# Side-chain chemistry of a nanobody interface with a DUF433 protein

A largely helical surface that mixes acidic, amide and nonpolar side chains poses a problem of compensation: a binder must cover the nonpolar groups while giving partners to the polar groups it takes out of water. The surface here belongs to a DUF433 domain-containing protein from Verrucomicrobiae, and the binder is a 126-residue nanobody. All structures are models, and every effect on binding is a prediction from scoring them rather than a measurement.

Target: MPAQTMPHIWRDASGEAWIDETPYKVVHLAAEHLAHGWSAETLHENHPDLTLAQIYAALAWFYDHAEEIESQIQTQQQKADELLKKMGSHAVQQRLSRLKAGQVS

Starting nanobody: DVQLVESGGGLVQAGGSLRVSCAASGRTDSAKVMGWFRQAPGKEREFVAAINLNVGRTYYADSVKGRFTISRDSAKNTVYLQMNSLKPEDTAVYYCAADNNYYIGSKIKAESFAYWGQGTQVTVSS

Predicted starting complex, target first:
Amino acid sequence: MPAQTMPHIWRDASGEAWIDETPYKVVHLAAEHLAHGWSAETLHENHPDLTLAQIYAALAWFYDHAEEIESQIQTQQQKADELLKKMGSHAVQQRLSRLKAGQVS
Amino acid sequence: DVQLVESGGGLVQAGGSLRVSCAASGRTDSAKVMGWFRQAPGKEREFVAAINLNVGRTYYADSVKGRFTISRDSAKNTVYLQMNSLKPEDTAVYYCAADNNYYIGSKIKAESFAYWGQGTQVTVSS
């Protein structure tokens, strides 16, 4: 049996997939990929603190678990919309726009 | 500001094949996802298939998996639905739909789509 699922990618207790010790989740890169059609090279240009190996691993994980990751994107969108309704913060609105565009500030 | 025009509907015998097309015009960069819904008489409009135009990821209703194939042209403003092994229960008006949202989620619903075509009739005779 395989001893691991993928290099660079691990699941936290809630089941979310993270890229090594970075602050990036697979869901963040997948959202940018879906939103812009960015290749791994373009993702790297926009996230120079990640290696190409990390980015390729994240994309491979996404395509192996696409329905799961897409559900996470949808859930994050719903949570952000609900938070916006409760708080009405301009900063939250601006952050939502960046997330929907597939950018992480 | 996106206009969608379906074509290719018609009458076909059970077991046959048909291809329907949807051409988008206007602000086509406002359509990141395109797909197909269908509505039979007396029934609610139901999801058939969709494609993310940025990356080409496809989505299918369980009732059509393995029989229908959605694809896009290289300009990403026309989508096709190749319908094989057609059954009488596939008889419906097929509507093209599009939306600017880049994700579709696991449950694909008609209310998630902002733009609609007028529909094309597909009739499958037994």

Numbering is sequential along each chain and follows no antibody scheme. Initially, the binder's CDR2 loop meets target residues His33 to His36 and Glu70, while CDR3 rests on target Leu34, Ala35 and Ile73. Each step modifies the working design, the best so far, and is compared with it.

## CDR2 and CDR3 across the site

Step 1 puts valine in place of the binder's Asn54, in CDR2, and predicted binding is reduced. Asparagine hydrogen-bonds to the backbone of target Leu34 and Ala35 and lies against His36. The variant has no reliable pose, plausibly because valine's side chain cannot form such bonds. Asn54 stays.

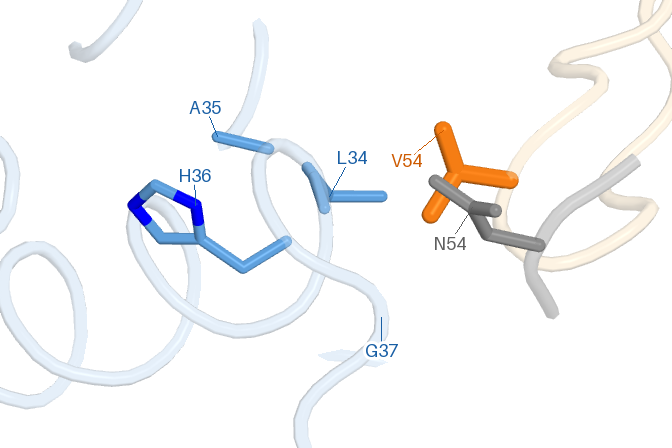
Valine in place of Asn54 near target Leu34, Ala35, His36 and Gly37, with the old side chain gray, the new one orange and target residues blue. The close-ups each come from a single predicted structure, whose polar contacts are dashed; the text follows the consensus of the predictions, so the two can differ.

In step 2, leucine in place of Ile104, in CDR3, outperforms in silico and enters the working design. Isoleucine grazes target Gln74 and leucine only grazes Glu70, but binder Tyr102 gains contact with target Ile73. The benefit may be indirect, with the shifted branch point letting the loop settle differently.

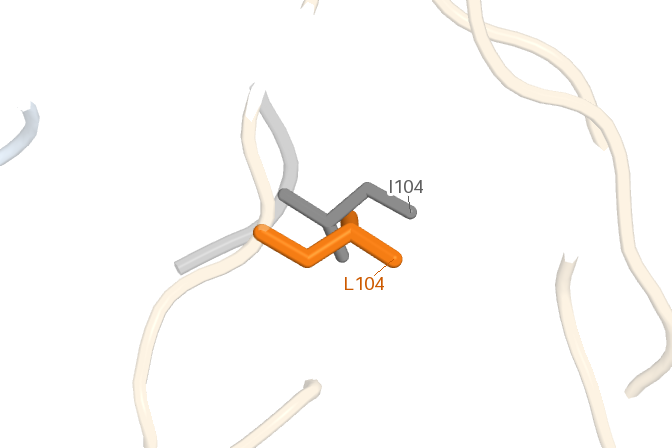
Leucine in place of Ile104, with no target residue near enough to draw.

Step 3, arginine in place of Tyr59 in CDR2, is predicted to boost binding and is carried forward. Tyrosine touches and hydrogen-bonds to target Glu70, whereas arginine lies against Glu67 in a salt bridge, a natural pairing on this acidic helix. Binder Leu104 and Ser106 also gain backbone hydrogen bonds to target Glu70 and Gln74, respectively, although binder Val55 loses contact with target Leu34.

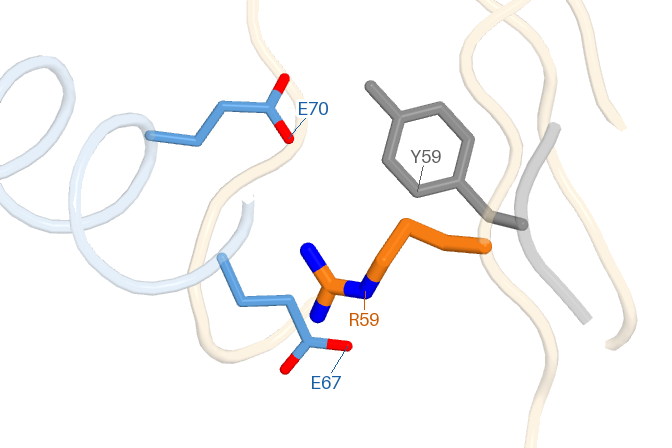
Arginine in place of Tyr59, beside target Glu67 and Glu70.

## CDR3 along the Glu70–Gln77 helix

With arginine in place of Ser106, step 4 is far inferior by the score, and serine is retained. Serine hydrogen-bonds to target Gln74, through the backbone among other links, while the variant cannot be placed reliably. A long, charged side chain may fit poorly here, even near an acidic surface.

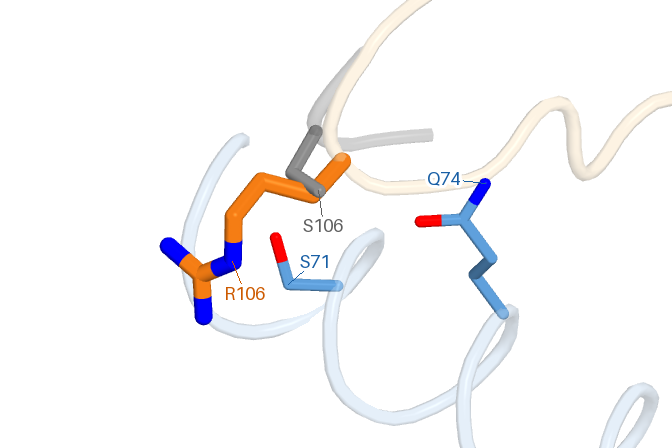
Arginine in place of Ser106, overlaid on the earlier pose with target Ser71 and Gln74.

Proline in place of Ser106, step 5, is expected to hurt binding and is not adopted. Proline rests on target Ser71, and binder Val55 regains target Leu34, but the hydrogen bonds to Gln74 disappear. Having neither a hydroxyl nor a backbone NH, proline probably gives up more than its packing returns.

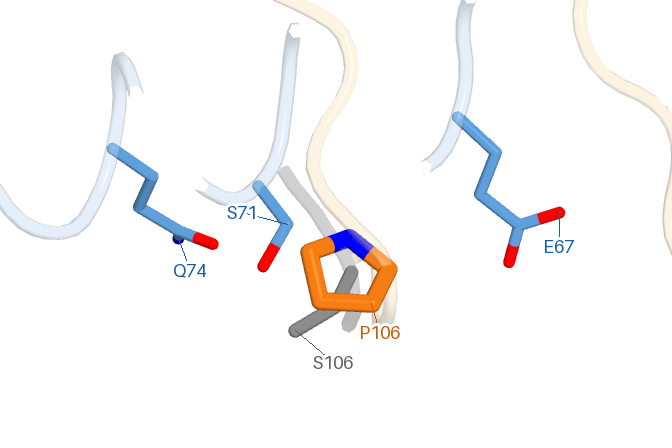
Proline in place of Ser106, with target Glu67, Ser71 and Gln74.

Step 6 introduces histidine in place of Leu104, and predicted binding falls sharply. Leucine's hydrogen bond to target Glu70 uses the backbone, which histidine shares, yet no dependable pose emerges. The contacts do not explain this loss, and leucine remains.

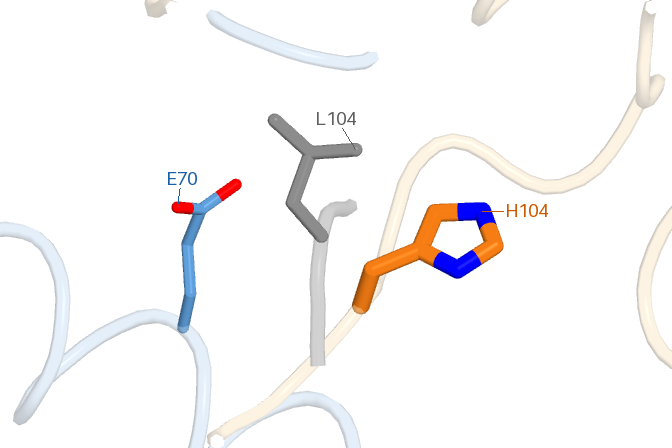
Histidine in place of Leu104, overlaid on the earlier pose with target Glu70.

Histidine in place of Tyr103, step 7, greatly underperforms in silico and is discarded. Tyrosine lies across target Ile73, Gln74 and Gln77, whereas the variant's placement is uncertain. A smaller, more polar ring presumably covers this stretch of helix less well.

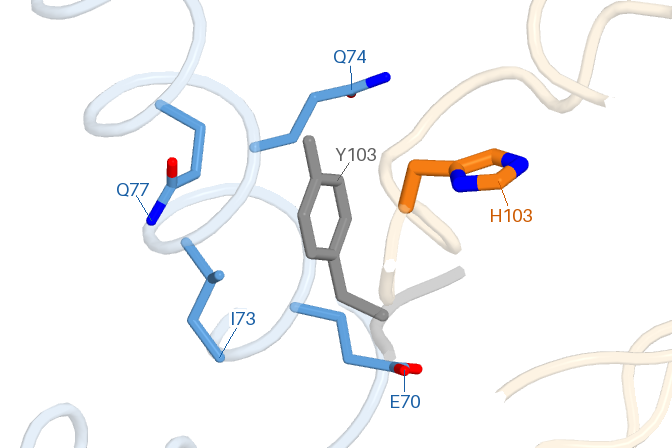
Histidine in place of Tyr103, overlaid on the earlier pose with target Glu70, Ile73, Gln74 and Gln77.

In step 8, tyrosine in place of Gly105 is predicted to diminish binding greatly, so glycine stays. Glycine only brushes target Gln74; tyrosine presses against it, and binder Arg59 adds a salt bridge to target Glu70. These gains do not account for the result. The loop may need glycine's small size or backbone freedom.

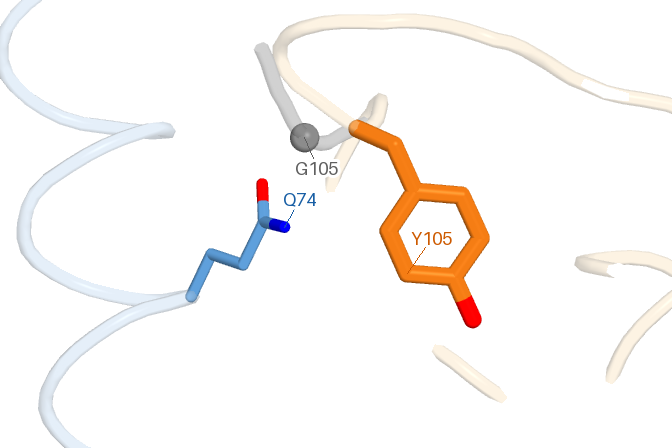
Tyrosine in place of Gly105, beside target Gln74.

## Polar and nonpolar contacts of both loops

Step 9 combines glutamine in place of Asn54 with lysine in place of Arg57, both in CDR2, and predicted binding is much reduced. Asn54 bonds to the target backbone and touches His36 and Gly37; Arg57 lies on target Ala66 and forms a salt bridge with Glu70. The variant keeps an amide and a positive charge but has no reliable pose, suggesting that geometry matters. Neither substitution can be blamed separately, and both are dropped.

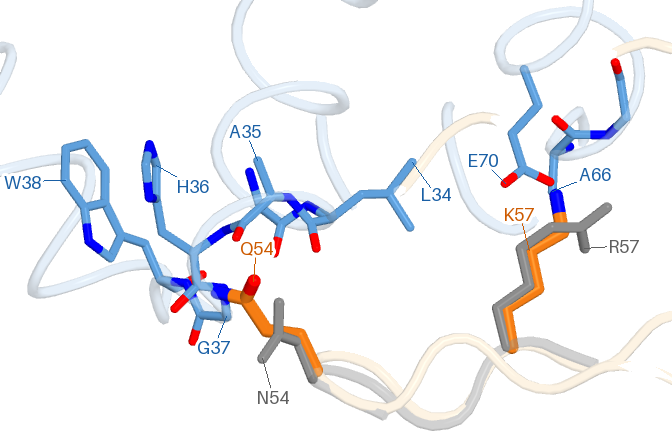
Glutamine in place of Asn54 and lysine in place of Arg57, overlaid on the earlier pose with target His33 to Trp38, Ala66, Glu67 and Glu70.

Glutamate in place of Leu104, step 10, is far inferior by the score and is set aside. Leucine's backbone bonds to target Glu70, while the variant finds no trustworthy placement. Charge repulsion may contribute, but histidine and isoleucine also trail leucine, suggesting a preference for both its shape and its nonpolar character.

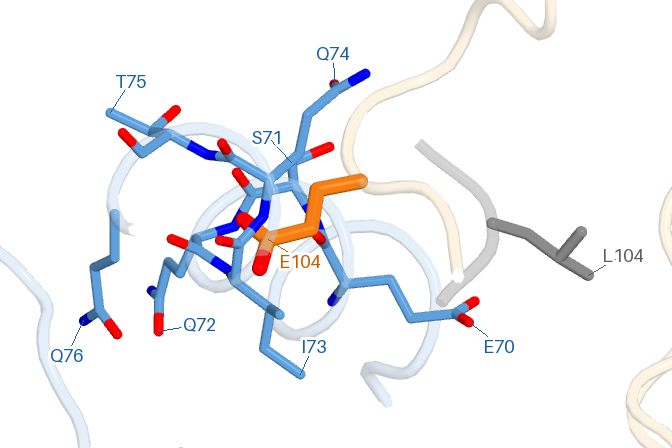
Glutamate in place of Leu104, overlaid on the earlier pose with target Glu70 to Gln76.

Step 11, aspartate in place of Arg57, is expected to hurt binding severely and is not kept. The variant cannot be positioned with confidence. Where arginine covers target Ala66 and pairs with Glu70, aspartate would offer little nonpolar surface and bring like charges together.

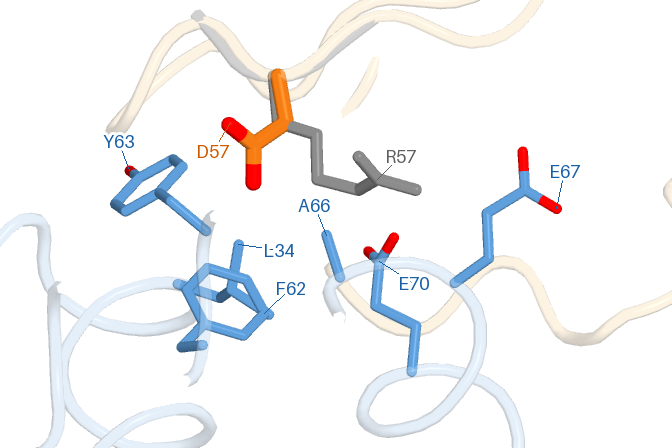
Aspartate in place of Arg57, overlaid on the earlier pose with target Leu34, Phe62, Tyr63, Ala66, Glu67 and Glu70.

With serine in place of Val55, in CDR2, step 12 underperforms in silico by a wide margin, and valine is retained. Valine sits against target His33; the serine variant has no settled pose. This modest contact appears to need more nonpolar bulk than serine provides.

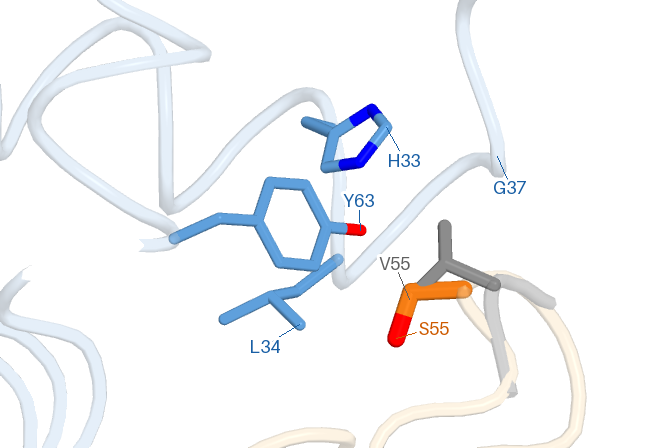
Serine in place of Val55, overlaid on the earlier pose with target His33, Leu34, Gly37 and Tyr63.

Step 13 pairs asparagine in place of Tyr103 with phenylalanine in place of Lys107, both in CDR3, and predicted binding drops steeply. Tyr103 spans target Ile73, Gln74 and Gln77, whereas Lys107 only skims Gln74. The variant lacks a reliable pose and is discarded. Losing tyrosine's ring is a plausible cause, given step 7, but the two effects are not separated.

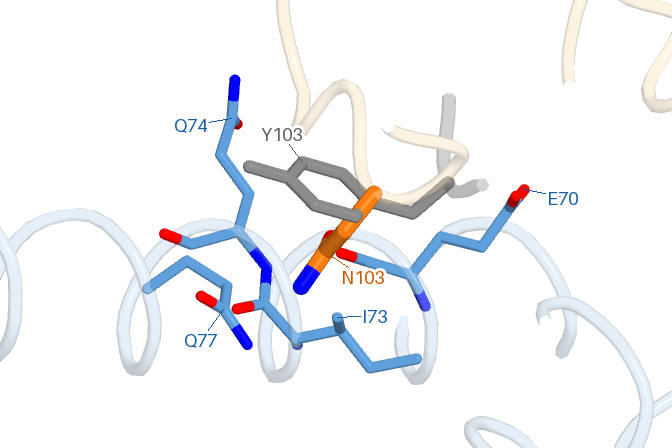
Asparagine in place of Tyr103, overlaid on the earlier pose with target Glu70, Ile73, Gln74 and Gln77.

## Around target Leu34 and Ala35

In step 14, glutamate in place of the binder's Lys32, in CDR1, is predicted to diminish binding greatly, and lysine stays. Lysine makes only glancing contact with target Ala35, too little to explain why the variant has no dependable pose. Charge reversal near an acidic target, or disturbance of the binder's own loops, could be responsible.

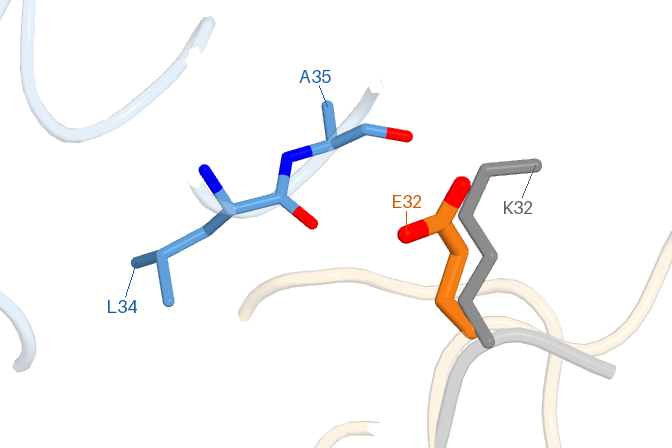
Glutamate in place of binder Lys32, overlaid on the earlier pose with target Leu34 and Ala35.

Valine in place of Tyr102 with glycine in place of Leu104, step 15, is far inferior by the score, and neither is adopted. In CDR3, Tyr102 covers target Ala31, Leu34, Ala35 and Ile73, and Leu104 bonds to Glu70. The variant's pose is unresolved. Both substitutions remove bulk, probably weakening packing or loop shape, though their shares are unknown.

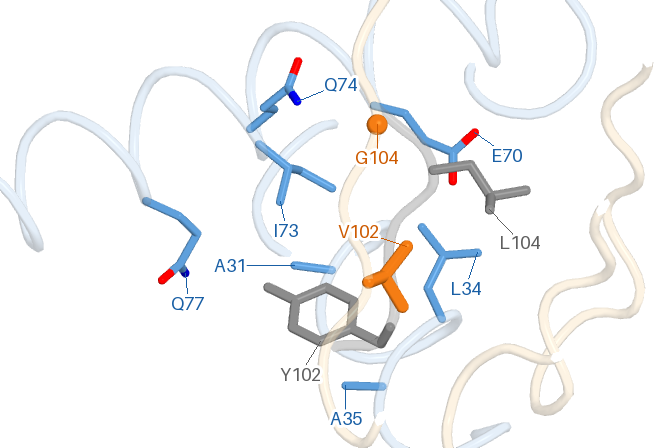
Valine in place of Tyr102 and glycine in place of Leu104, overlaid on the earlier pose with target Ala31, Leu34, Ala35, Glu70, Ile73, Gln74 and Gln77.

## The Tyr63–Ala66 patch and neighboring contacts

Step 16 puts leucine in place of Arg57 and aspartate in place of Ser112; predicted binding is improved, and both join the working design. Arginine's contacts with target Ala66 and Glu70 give way to leucine's with Tyr63 and Ala66. Binder Arg59 takes over the Glu70 salt bridge, while binder Asn54 loses contact with target His36. Position 112, in CDR3, has no persistent target contact before or after. Nonpolar packing with the charge pairing preserved is an attractive explanation, but neither substitution is tested alone.

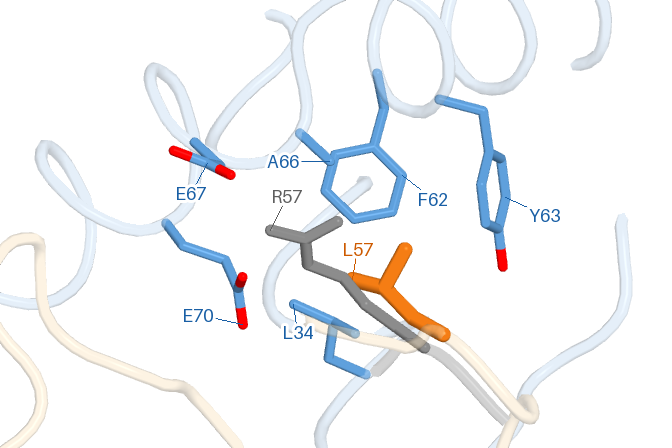
Leucine in place of Arg57, with target Leu34, Phe62, Tyr63, Ala66, Glu67 and Glu70.

With glutamine in place of Ser106, step 17 leaves predicted binding essentially unchanged, and serine is kept. In the present working design, serine only grazes target Ser71 and Gln74, as does glutamine. The position seems to tolerate a longer neutral, polar side chain, although arginine and proline underperform in the earlier background.

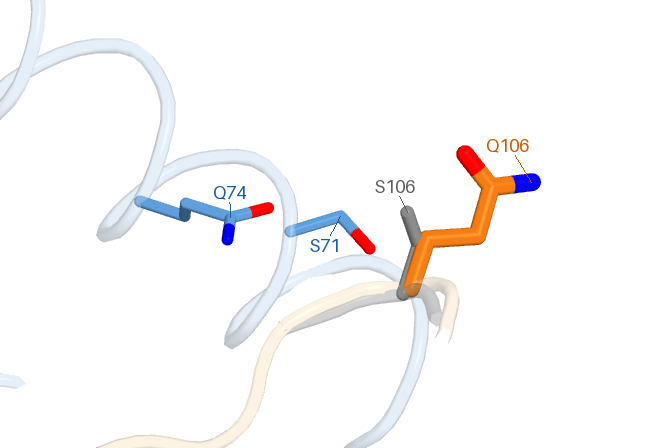
Glutamine in place of Ser106, with target Ser71 and Gln74.

Step 18, arginine in place of Asn54 with aspartate in place of Leu57, is expected to hurt binding severely, and both are dropped. No credible pose remains. The pair removes the amide that bonds to the backbone of target Leu34 and Ala35 and puts a charge where leucine covers Tyr63 and Ala66. Either could suffice, judging from steps 1 and 11.

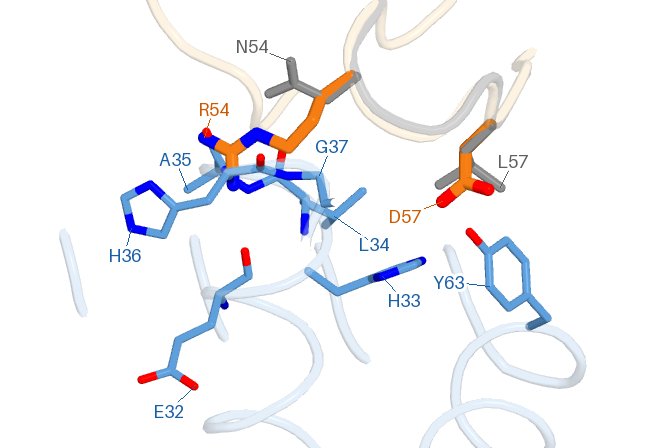
Arginine in place of Asn54 and aspartate in place of Leu57, overlaid on the earlier pose with target Glu32 to Gly37 and Tyr63.

In step 19, asparagine in place of Tyr102 greatly underperforms in silico, so tyrosine stays. Asparagine still touches target Leu34 and Ala35 but no longer reaches Ala31 or Ile73. Binder Val55 regains target Leu34, and binder Asn54 loses target Gly37. A large ring appears necessary to span this nonpolar surface between helices.

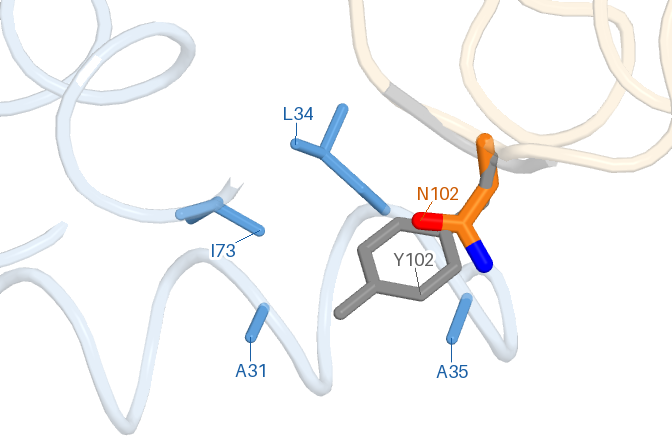
Asparagine in place of Tyr102, with target Ala31, Leu34, Ala35 and Ile73.

## The assembled interface

The best design overall is that of step 16, carrying Leu57, Arg59, Leu104 and Asp112. It is far superior to the starting nanobody by the score, and its interface is modelled with confidence.

Final nanobody: DVQLVESGGGLVQAGGSLRVSCAASGRTDSAKVMGWFRQAPGKEREFVAAINLNVGLTRYADSVKGRFTISRDSAKNTVYLQMNSLKPEDTAVYYCAADNNYYLGSKIKAEDFAYWGQGTQVTVSS

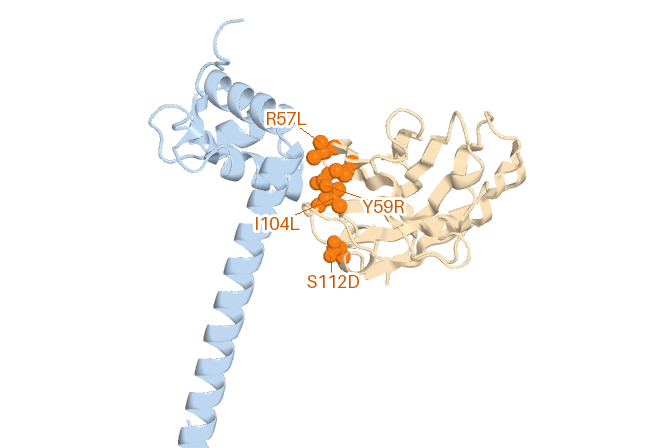
The final complex, with the target pale blue, the binder pale orange and side chains that differ from the start as orange spheres.

In CDR2, the predictions favor asparagine at 54 for hydrogen bonds to the backbone of target Leu34 and Ala35; binder Asn52, never varied, also bonds to the Leu34 backbone. They favor valine at 55 against target His33 and arginine at 59 opposite Glu67 and Glu70. Leucine at 57 suits target Tyr63 and Ala66, though its predicted benefit is seen only together with Asp112.

In CDR3, they favor tyrosine at 102, bridging target Ala31, Leu34 and Ala35 to Ile73, and tyrosine at 103 along Ile73, Gln74 and Gln77. The loop does best with leucine at 104, whose backbone bonds to target Glu70, glycine at 105, and a neutral, polar residue at 106.

The predictions disfavor acidic side chains at binder positions 32, 57 and 104, histidine at 104, bulk at 105, and arginine or proline at 106. They also argue against replacing Asn54 or putting smaller, polar residues in place of Val55, Tyr102 or Tyr103.